Design review of a minibinder against a bacterial glutaredoxin

Target sequence: MPRAILEETHIHAAIRDKVAQQHHDIVAEVSAAVERNAVVVVGMGMNPMCKKARKALDAAGQAHAYLEYGNYFNTWRRRNALKMWTGWATFPMVFVKGTLVGGAQELEALLASGAFKTLLK

Starting binder sequence: MESLIEEAVEAAKNKDYDRFEILFDELKIILYNSKELVKEAMEIAKKAGGDTFLYKVLKKELEELEKNQ

Predicted structure:
Amino acid sequence: MPRAILEETHIHAAIRDKVAQQHHDIVAEVSAAVERNAVVVVGMGMNPMCKKARKALDAAGQAHAYLEYGNYFNTWRRRNALKMWTGWATFPMVFVKGTLVGGAQELEALLASGAFKTLLK
Amino acid sequence: MESLIEEAVEAAKNKDYDRFEILFDELKIILYNSKELVKEAMEIAKKAGGDTFLYKVLKKELEELEKNQ
Repeated sequence: MPRAILEETHIHAAIRDKVAQQHHDIVAEVSAAVERNAVVVVGMGMNPMCKKARKALDAAGQAHAYLEYGNYFNTWRRRNALKMWTGWATFPMVFVKGTLVGGAQELEALLASGAFKTLLK
Repeated sequence: MESLIEEAVEAAKNKDYDRFEILFDELKIILYNSKELVKEAMEIAKKAGGDTFLYKVLKKELEELEKNQ
């Protein structure tokens, strides 16, 4: 079943632009990085899981782009736009060939199983 | 607030940083822009586990709030 998203027809016209603009800047930046790079890690400062994901990719010999947005307090409202866009509640968010695979634990599982190489194709 | 802080301290102690982030998302709303509440949360975190990961995160926020004075 697809993730539930409130349809635009159920958002009052007076607030539609405001709702759309809340996702625009940071979502566009991440989308562009995902288009240009096979693997993208989107993270935040102080979060050890972001370093864990990057170390797993480095150990696998896999180049990746890293985008970092603030830390636990700093810029958290802007980071929330990424959570609303993807439906993923925590950082990092790891993208492989445009597909969100999850955070560090999900990435490590894909690397360990060998399924990661399939996603690169 | 106190039970949320204790849960966050335990989550980080167990290296469950995904759970820590979820708990912290709730906590930061309570603490929003209040030096007094951040200091109180730091005392609770220190009492719960000393120089914990949560204590370090809160200390960084307090430093940021004090720079804006």

All structures and outcomes here are computed predictions, and none has been measured.

Candidate 1. F53W enlarges a ring on the binder's helix 4, where Phe53 rests against the target's Pro48 and Tyr72. The swap does not move predicted binding, and the starting design remains the baseline. Trp53 keeps both partners and adds a hydrogen bond to Tyr72, while binder contacts shift elsewhere, including the loss of Glu21's packing on that same tyrosine. The gains and losses may cancel.

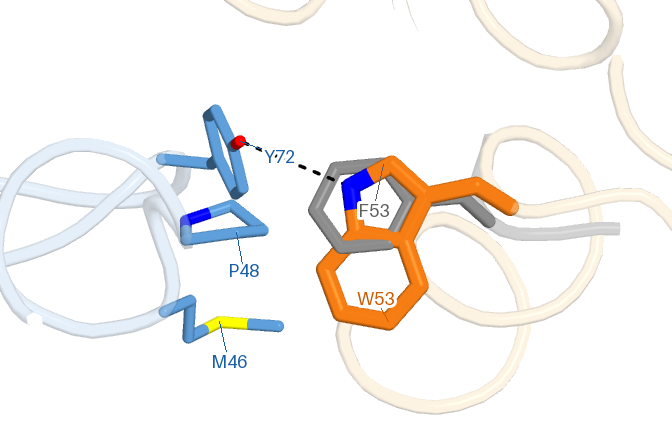
F53W beside target Met46, Pro48 and Tyr72, with the old side chain gray, the new one orange and target residues blue. Only one of the repeated predictions is pictured each time, with dashes for its possible hydrogen bonds; a bond that most other predictions lack is treated as absent in the text.

Candidate 2. D18N removes a negative charge from the binder's helix 2, where Asp18 touches the target's Thr90. The predicted outcome for target engagement is no change, so the baseline stands. Asn18 meets Thr90 in the same way, suggesting that this contact does not depend on charge.

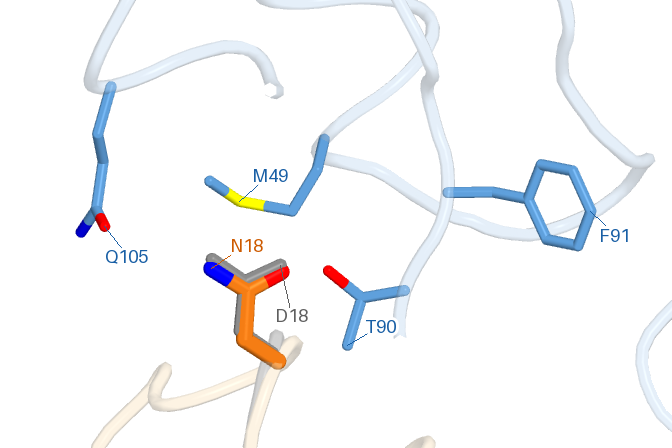
D18N with target Met49, Thr90, Phe91 and Gln105.

Candidate 3. I22N puts a polar amide in place of the binder's Ile22, which lies against the target's Thr90 from helix 2. It leaves the modelled hold on the target looser, and is set aside. No reliable bound arrangement emerges. Isoleucine probably offers the threonine's methyl group a nonpolar surface that asparagine cannot match.

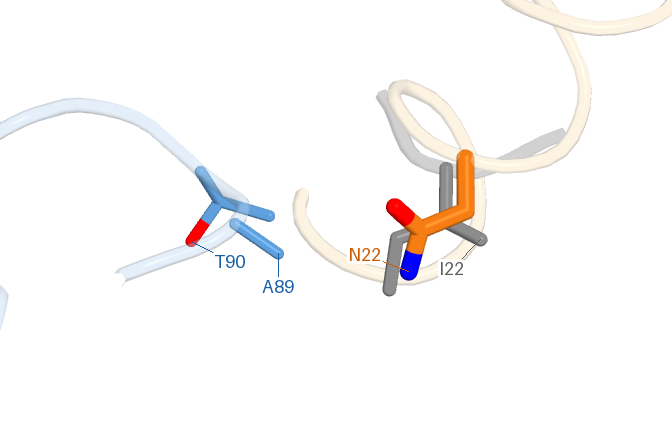
I22N near target Ala89 and Thr90.

Candidate 4. F53M exchanges the binder ring that touches the target's Pro48 and Tyr72 for a flexible, sulfur-containing chain. The computed effect on binding is negative, and Phe53 stays. The binder's placement becomes uncertain. Since tryptophan is tolerated here, the likely need is a broad, flat face against the proline and tyrosine rings, beyond simple hydrophobicity.

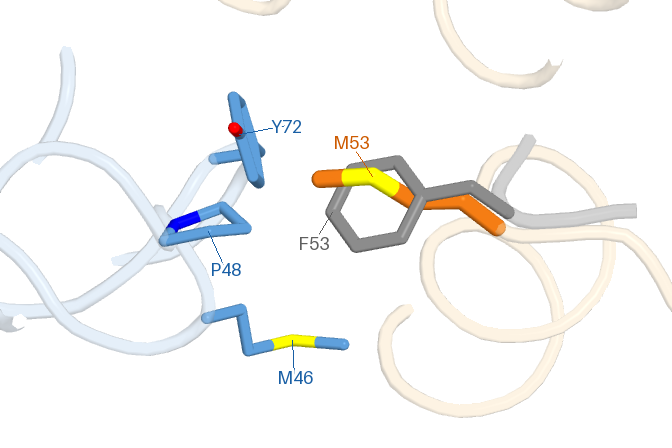
F53M with target Met46, Pro48 and Tyr72.

Candidate 5. I29P places proline in the binder's helix 2, where Ile29 contacts the target's Trp76. The prediction is enhanced binding, and this becomes the baseline. Pro29 still touches Trp76, while binder Glu21 loses its hydrogen bond to target Asn47 and binder Lys28 leaves target Phe73. These contacts do not explain the gain. Proline lacks a backbone amide hydrogen and often bends a helix, so a change in local shape is one possibility.

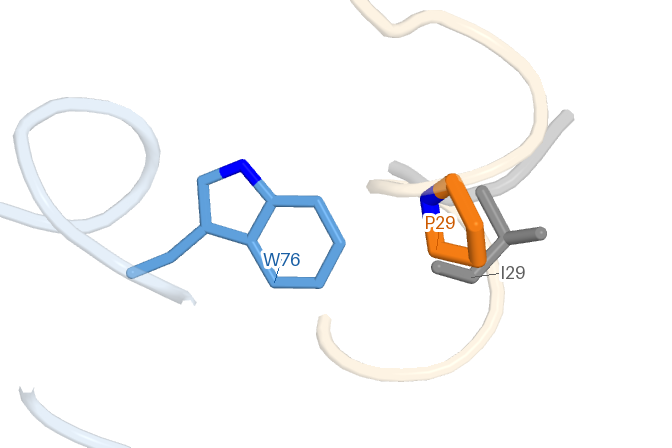
I29P next to target Trp76.

Candidate 6. F53V puts a short, branched side chain at binder position 53, whose ring now reaches the target's Met46 as well as Pro48 and Tyr72. By prediction this is probably a worse binder, and the baseline is kept. Val53 only grazes Met46 and misses the other two, although binder Lys28 returns to target Phe73. Together with the methionine and tryptophan results, this points to a need for an aromatic side chain with enough reach.

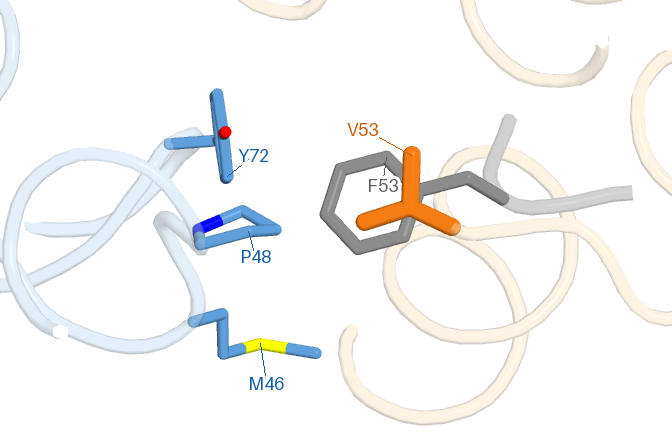
F53V with target Met46, Pro48 and Tyr72.

Candidate 7. Y17W enlarges the binder's Tyr17, which sits on helix 2 against the target's Pro48 and Met49. The swap impairs predicted binding and is not adopted. Trp17 keeps the same partners, so the contacts alone give no reason. The larger indole may fit less well, or the tyrosine hydroxyl may matter.

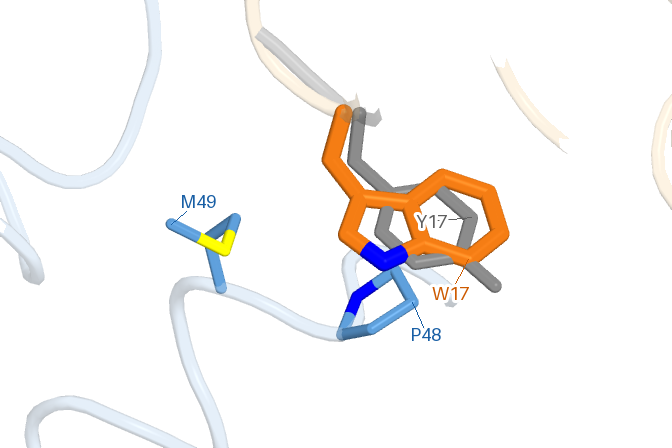
Y17W beside target Pro48 and Met49.

Candidate 8. V57W adds bulk to the binder's helix 4, where Val57 nestles among the target's Met46, Tyr72 and Phe73. The predicted outcome for engagement is a large loss, and valine stays. The model finds no convincing complex. The space among these residues probably suits a compact side chain and cannot hold an indole without pushing the helix away.

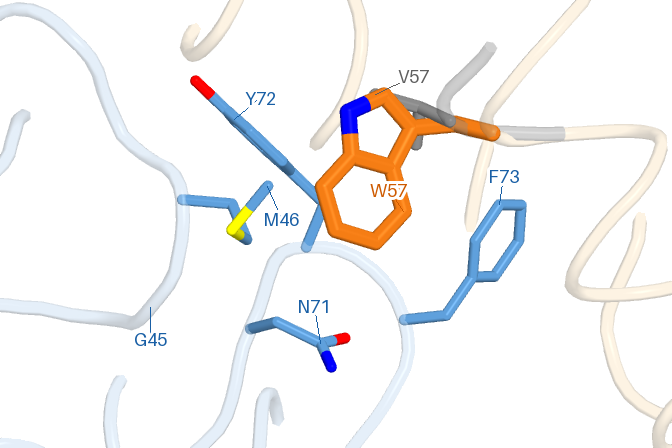
V57W among target Gly45, Met46, Asn71, Tyr72 and Phe73.

Candidate 9. L58Y introduces an aromatic ring at the binder's Leu58, a helix 4 residue touching the target's Phe73. It leaves the modelled hold much looser, so the baseline is unchanged. The binder has no dependable docking position. Tyrosine is longer, stiffer and more polar than leucine, and may crowd Phe73 or disturb the packing between the binder's own helices.

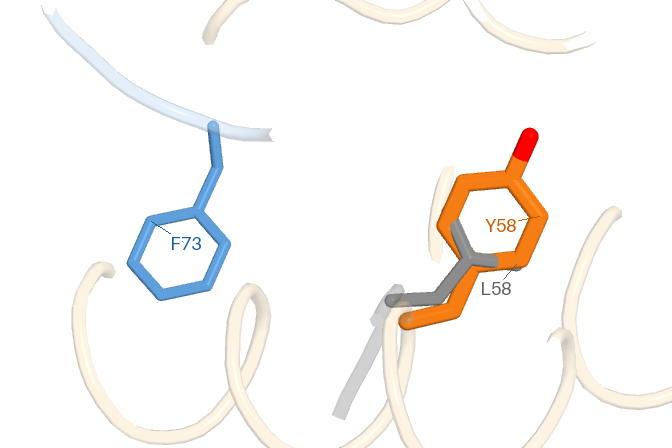
L58Y next to target Phe73.

Candidate 10. E61Q neutralizes the binder's Glu61, which also meets the target's Phe73 from helix 4. The computed effect on binding is positive, and the new baseline carries I29P/E61Q. Gln61 keeps that contact. Binder Tyr32 gains packing on target Phe73 and Trp76, while binder Glu21 comes off target Tyr72. A neutral amide is plausibly easier than a carboxylate to shelter beside an aromatic ring.

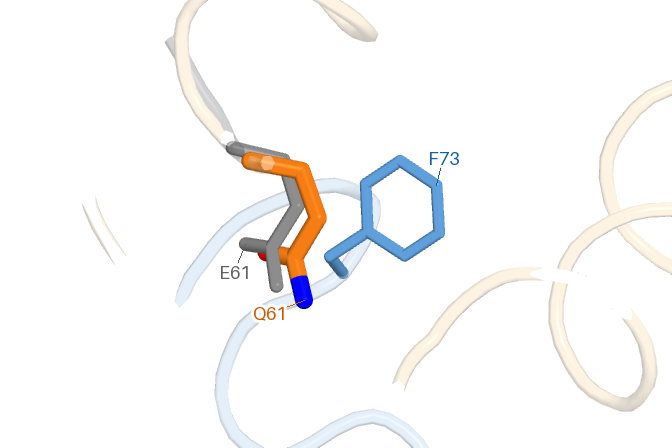
E61Q next to target Phe73.

Candidate 11. F24R brings a positive charge to the binder's helix 2, where Phe24 lies against the target's Tyr72 and Phe73. The prediction is sharply reduced binding, and the swap is dropped. No trustworthy bound structure results. Arginine probably breaks up a cluster of aromatic rings and puts a charge where water has little access.

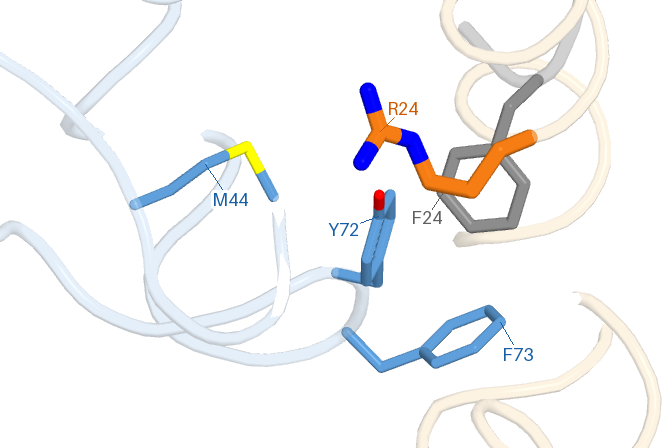
F24R with target Met44, Tyr72 and Phe73.

Candidate 12. Y17N replaces the binder's ring over the target's Pro48 and Met49 with a small amide. The prediction marks this as probably a far worse binder, and Tyr17 is retained. The complex is no longer modelled with confidence. Asparagine is likely too short and too polar to cover these nonpolar residues.

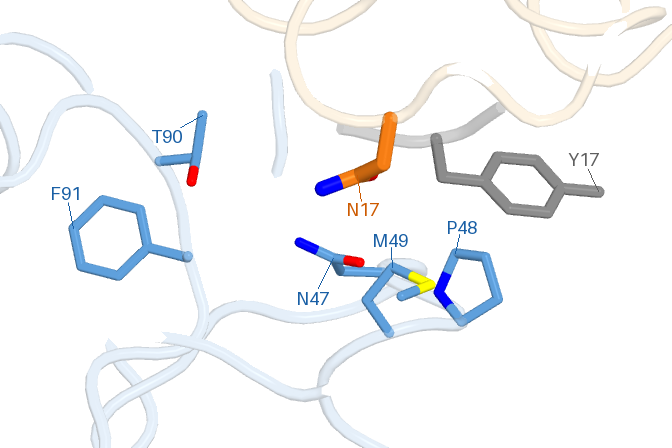
Y17N with target Asn47, Pro48, Met49, Thr90 and Phe91.

Candidate 13. Y17L tries an aliphatic side chain where binder Tyr17 meets the target's Pro48 and Met49. It severely impairs predicted binding, and the baseline holds. Again the binder finds no well-defined placement. With leucine and asparagine costing much and tryptophan costing less, the site appears to want an aromatic ring, preferably of tyrosine's size and shape.

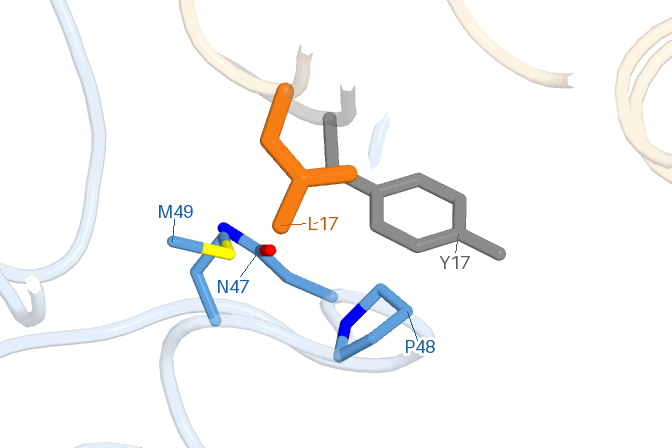
Y17L, laid onto the earlier design's pose, with target Asn47, Pro48 and Met49.

Candidate 14. K60L makes the binder's Lys60 hydrophobic, at the spot where helix 4 touches the target's Met46. The predicted outcome for engagement is a loss, so lysine stays. Leu60 still contacts Met46, but binder Pro29 parts from target Trp76. The cause is unclear. Lysine may suit this spot because its chain can lie along the methionine while its charged tip stays in water.

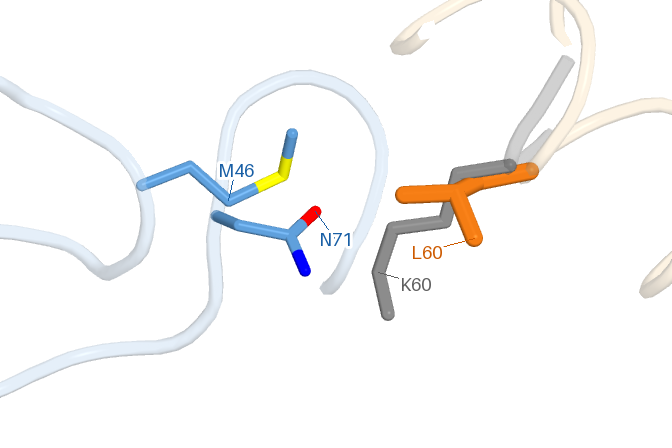
K60L near target Met46 and Asn71.

Candidate 15. K28Y changes a binder residue on helix 2 that lies against the target's Phe73 and Trp76, with its positive charge close to the target's Arg79 and Lys83. It leaves the modelled hold much tighter, and the baseline becomes K28Y/I29P/E61Q. Tyr28 keeps both aromatic partners without the like-charge pairing, so relief of repulsion and better ring packing probably both contribute. Nearby, binder Phe24 reaches Trp76 as binder Pro29 and Tyr32 leave it. Binder Asp18 regains target Thr90, and binder Glu21 recovers its hydrogen bond to target Asn47 while moving off Met44.

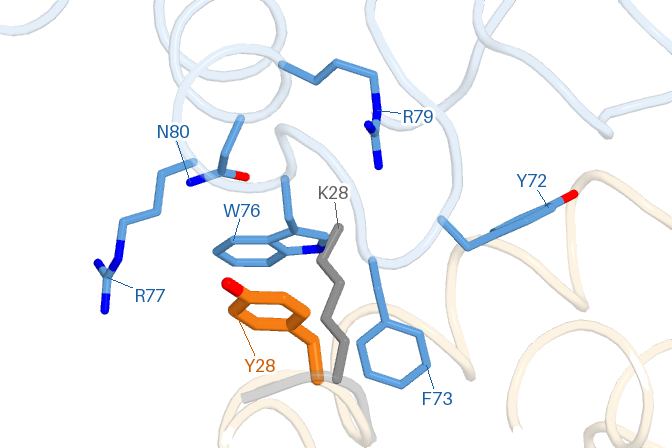
K28Y with target Tyr72, Phe73, Trp76, Arg77, Arg79 and Asn80.

Candidate 16. D18N is tried on this baseline, in which binder Asp18 touches the target's Thr90. The computed effect on binding is neutral, and aspartate is kept. Asn18 holds the Thr90 contact and adds a hydrogen bond to target Gln105. An exposed hydrogen bond often just replaces one to water, which may be why it brings no benefit.

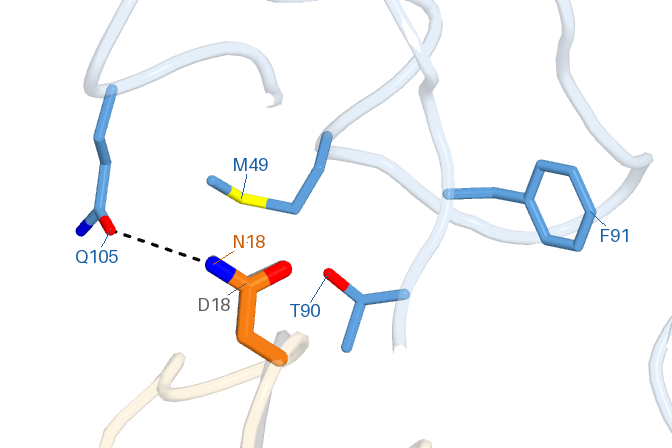
D18N with target Met49, Thr90, Phe91 and Gln105.

Candidate 17. F24M substitutes a flexible nonpolar chain for binder Phe24, now in contact with the target's Tyr72, Phe73 and Trp76. The prediction is reduced binding, and the baseline stands. Met24 keeps Tyr72 and Phe73 but misses Trp76. Binder Asp25 also stops packing on Trp76, and binder Phe53 leaves Tyr72. A new hydrogen bond from binder Asp18 to target Thr90 and packing of binder Glu21 on target Met44 do not compensate. Methionine costs less than arginine did, suggesting that nonpolar character helps but a ring fills the site best.

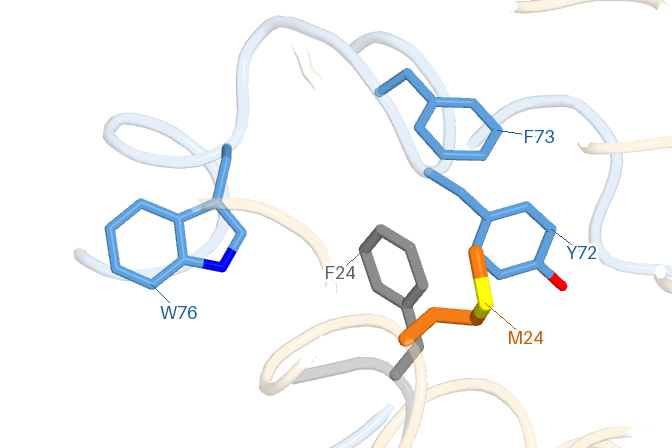
F24M with target Tyr72, Phe73 and Trp76.

Candidate 18. F20R puts a charged side chain in place of the binder's Phe20, which meets the target's Tyr72 from helix 2. This is probably a much worse binder by prediction, and it is not carried forward. The model yields no credible bound arrangement. The likely cost is losing nonpolar cover for Tyr72 and placing a charge among the binder's own hydrophobic residues.

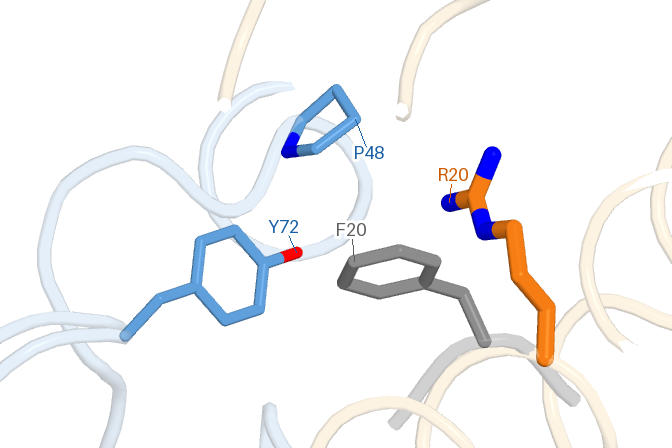
F20R near target Pro48 and Tyr72.

The best design overall is candidate 15, carrying K28Y/I29P/E61Q. Its complex is modelled with confidence, and its predicted binding is far better than that of the starting design.

Final binder sequence: MESLIEEAVEAAKNKDYDRFEILFDELYPILYNSKELVKEAMEIAKKAGGDTFLYKVLKKQLEELEKNQ

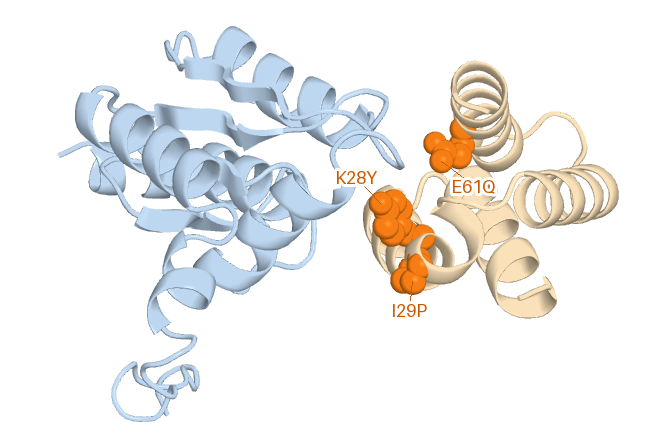
The whole final complex, with the target pale blue, the binder pale orange and the side chains that differ from the start as orange spheres.

The predictions favor a binder that covers the target's Tyr72, Phe73 and Trp76, and the neighboring Met46, Pro48 and Met49, with closely fitted side chains. On binder helix 2, that means tyrosine at 17, phenylalanine at 20 and 24, and tyrosine at 28, with nonpolar Ile22 against target Thr90. Binder helix 4 needs an aromatic at 53, where phenylalanine and tryptophan both serve, compact Val57 and Leu58, and neutral glutamine at 61 beside target Phe73. Lysine is preferred to leucine at binder position 60. Proline is favored over isoleucine at 29, though it no longer touches the target in the final model and its role is unexplained.

The modelled polar contacts come from binder Glu21 and Asp25, which both form salt bridges with target Lys83. Glu21 also hydrogen-bonds to target Asn47 and the backbone of Phe91, and Asp25 to target Trp76. Neither is swapped here, so their importance is inferred from structure alone. Binder position 18 accepts aspartate or asparagine.

The predictions argue against positive charge at binder position 28, near target Arg79 and Lys83, and against arginine at 20 or 24. They also disfavor nonaromatic replacements at 17, 24 and 53, asparagine at 22, and larger rings at 17, 57 and 58. An added hydrogen bond is not enough by itself to improve predicted binding.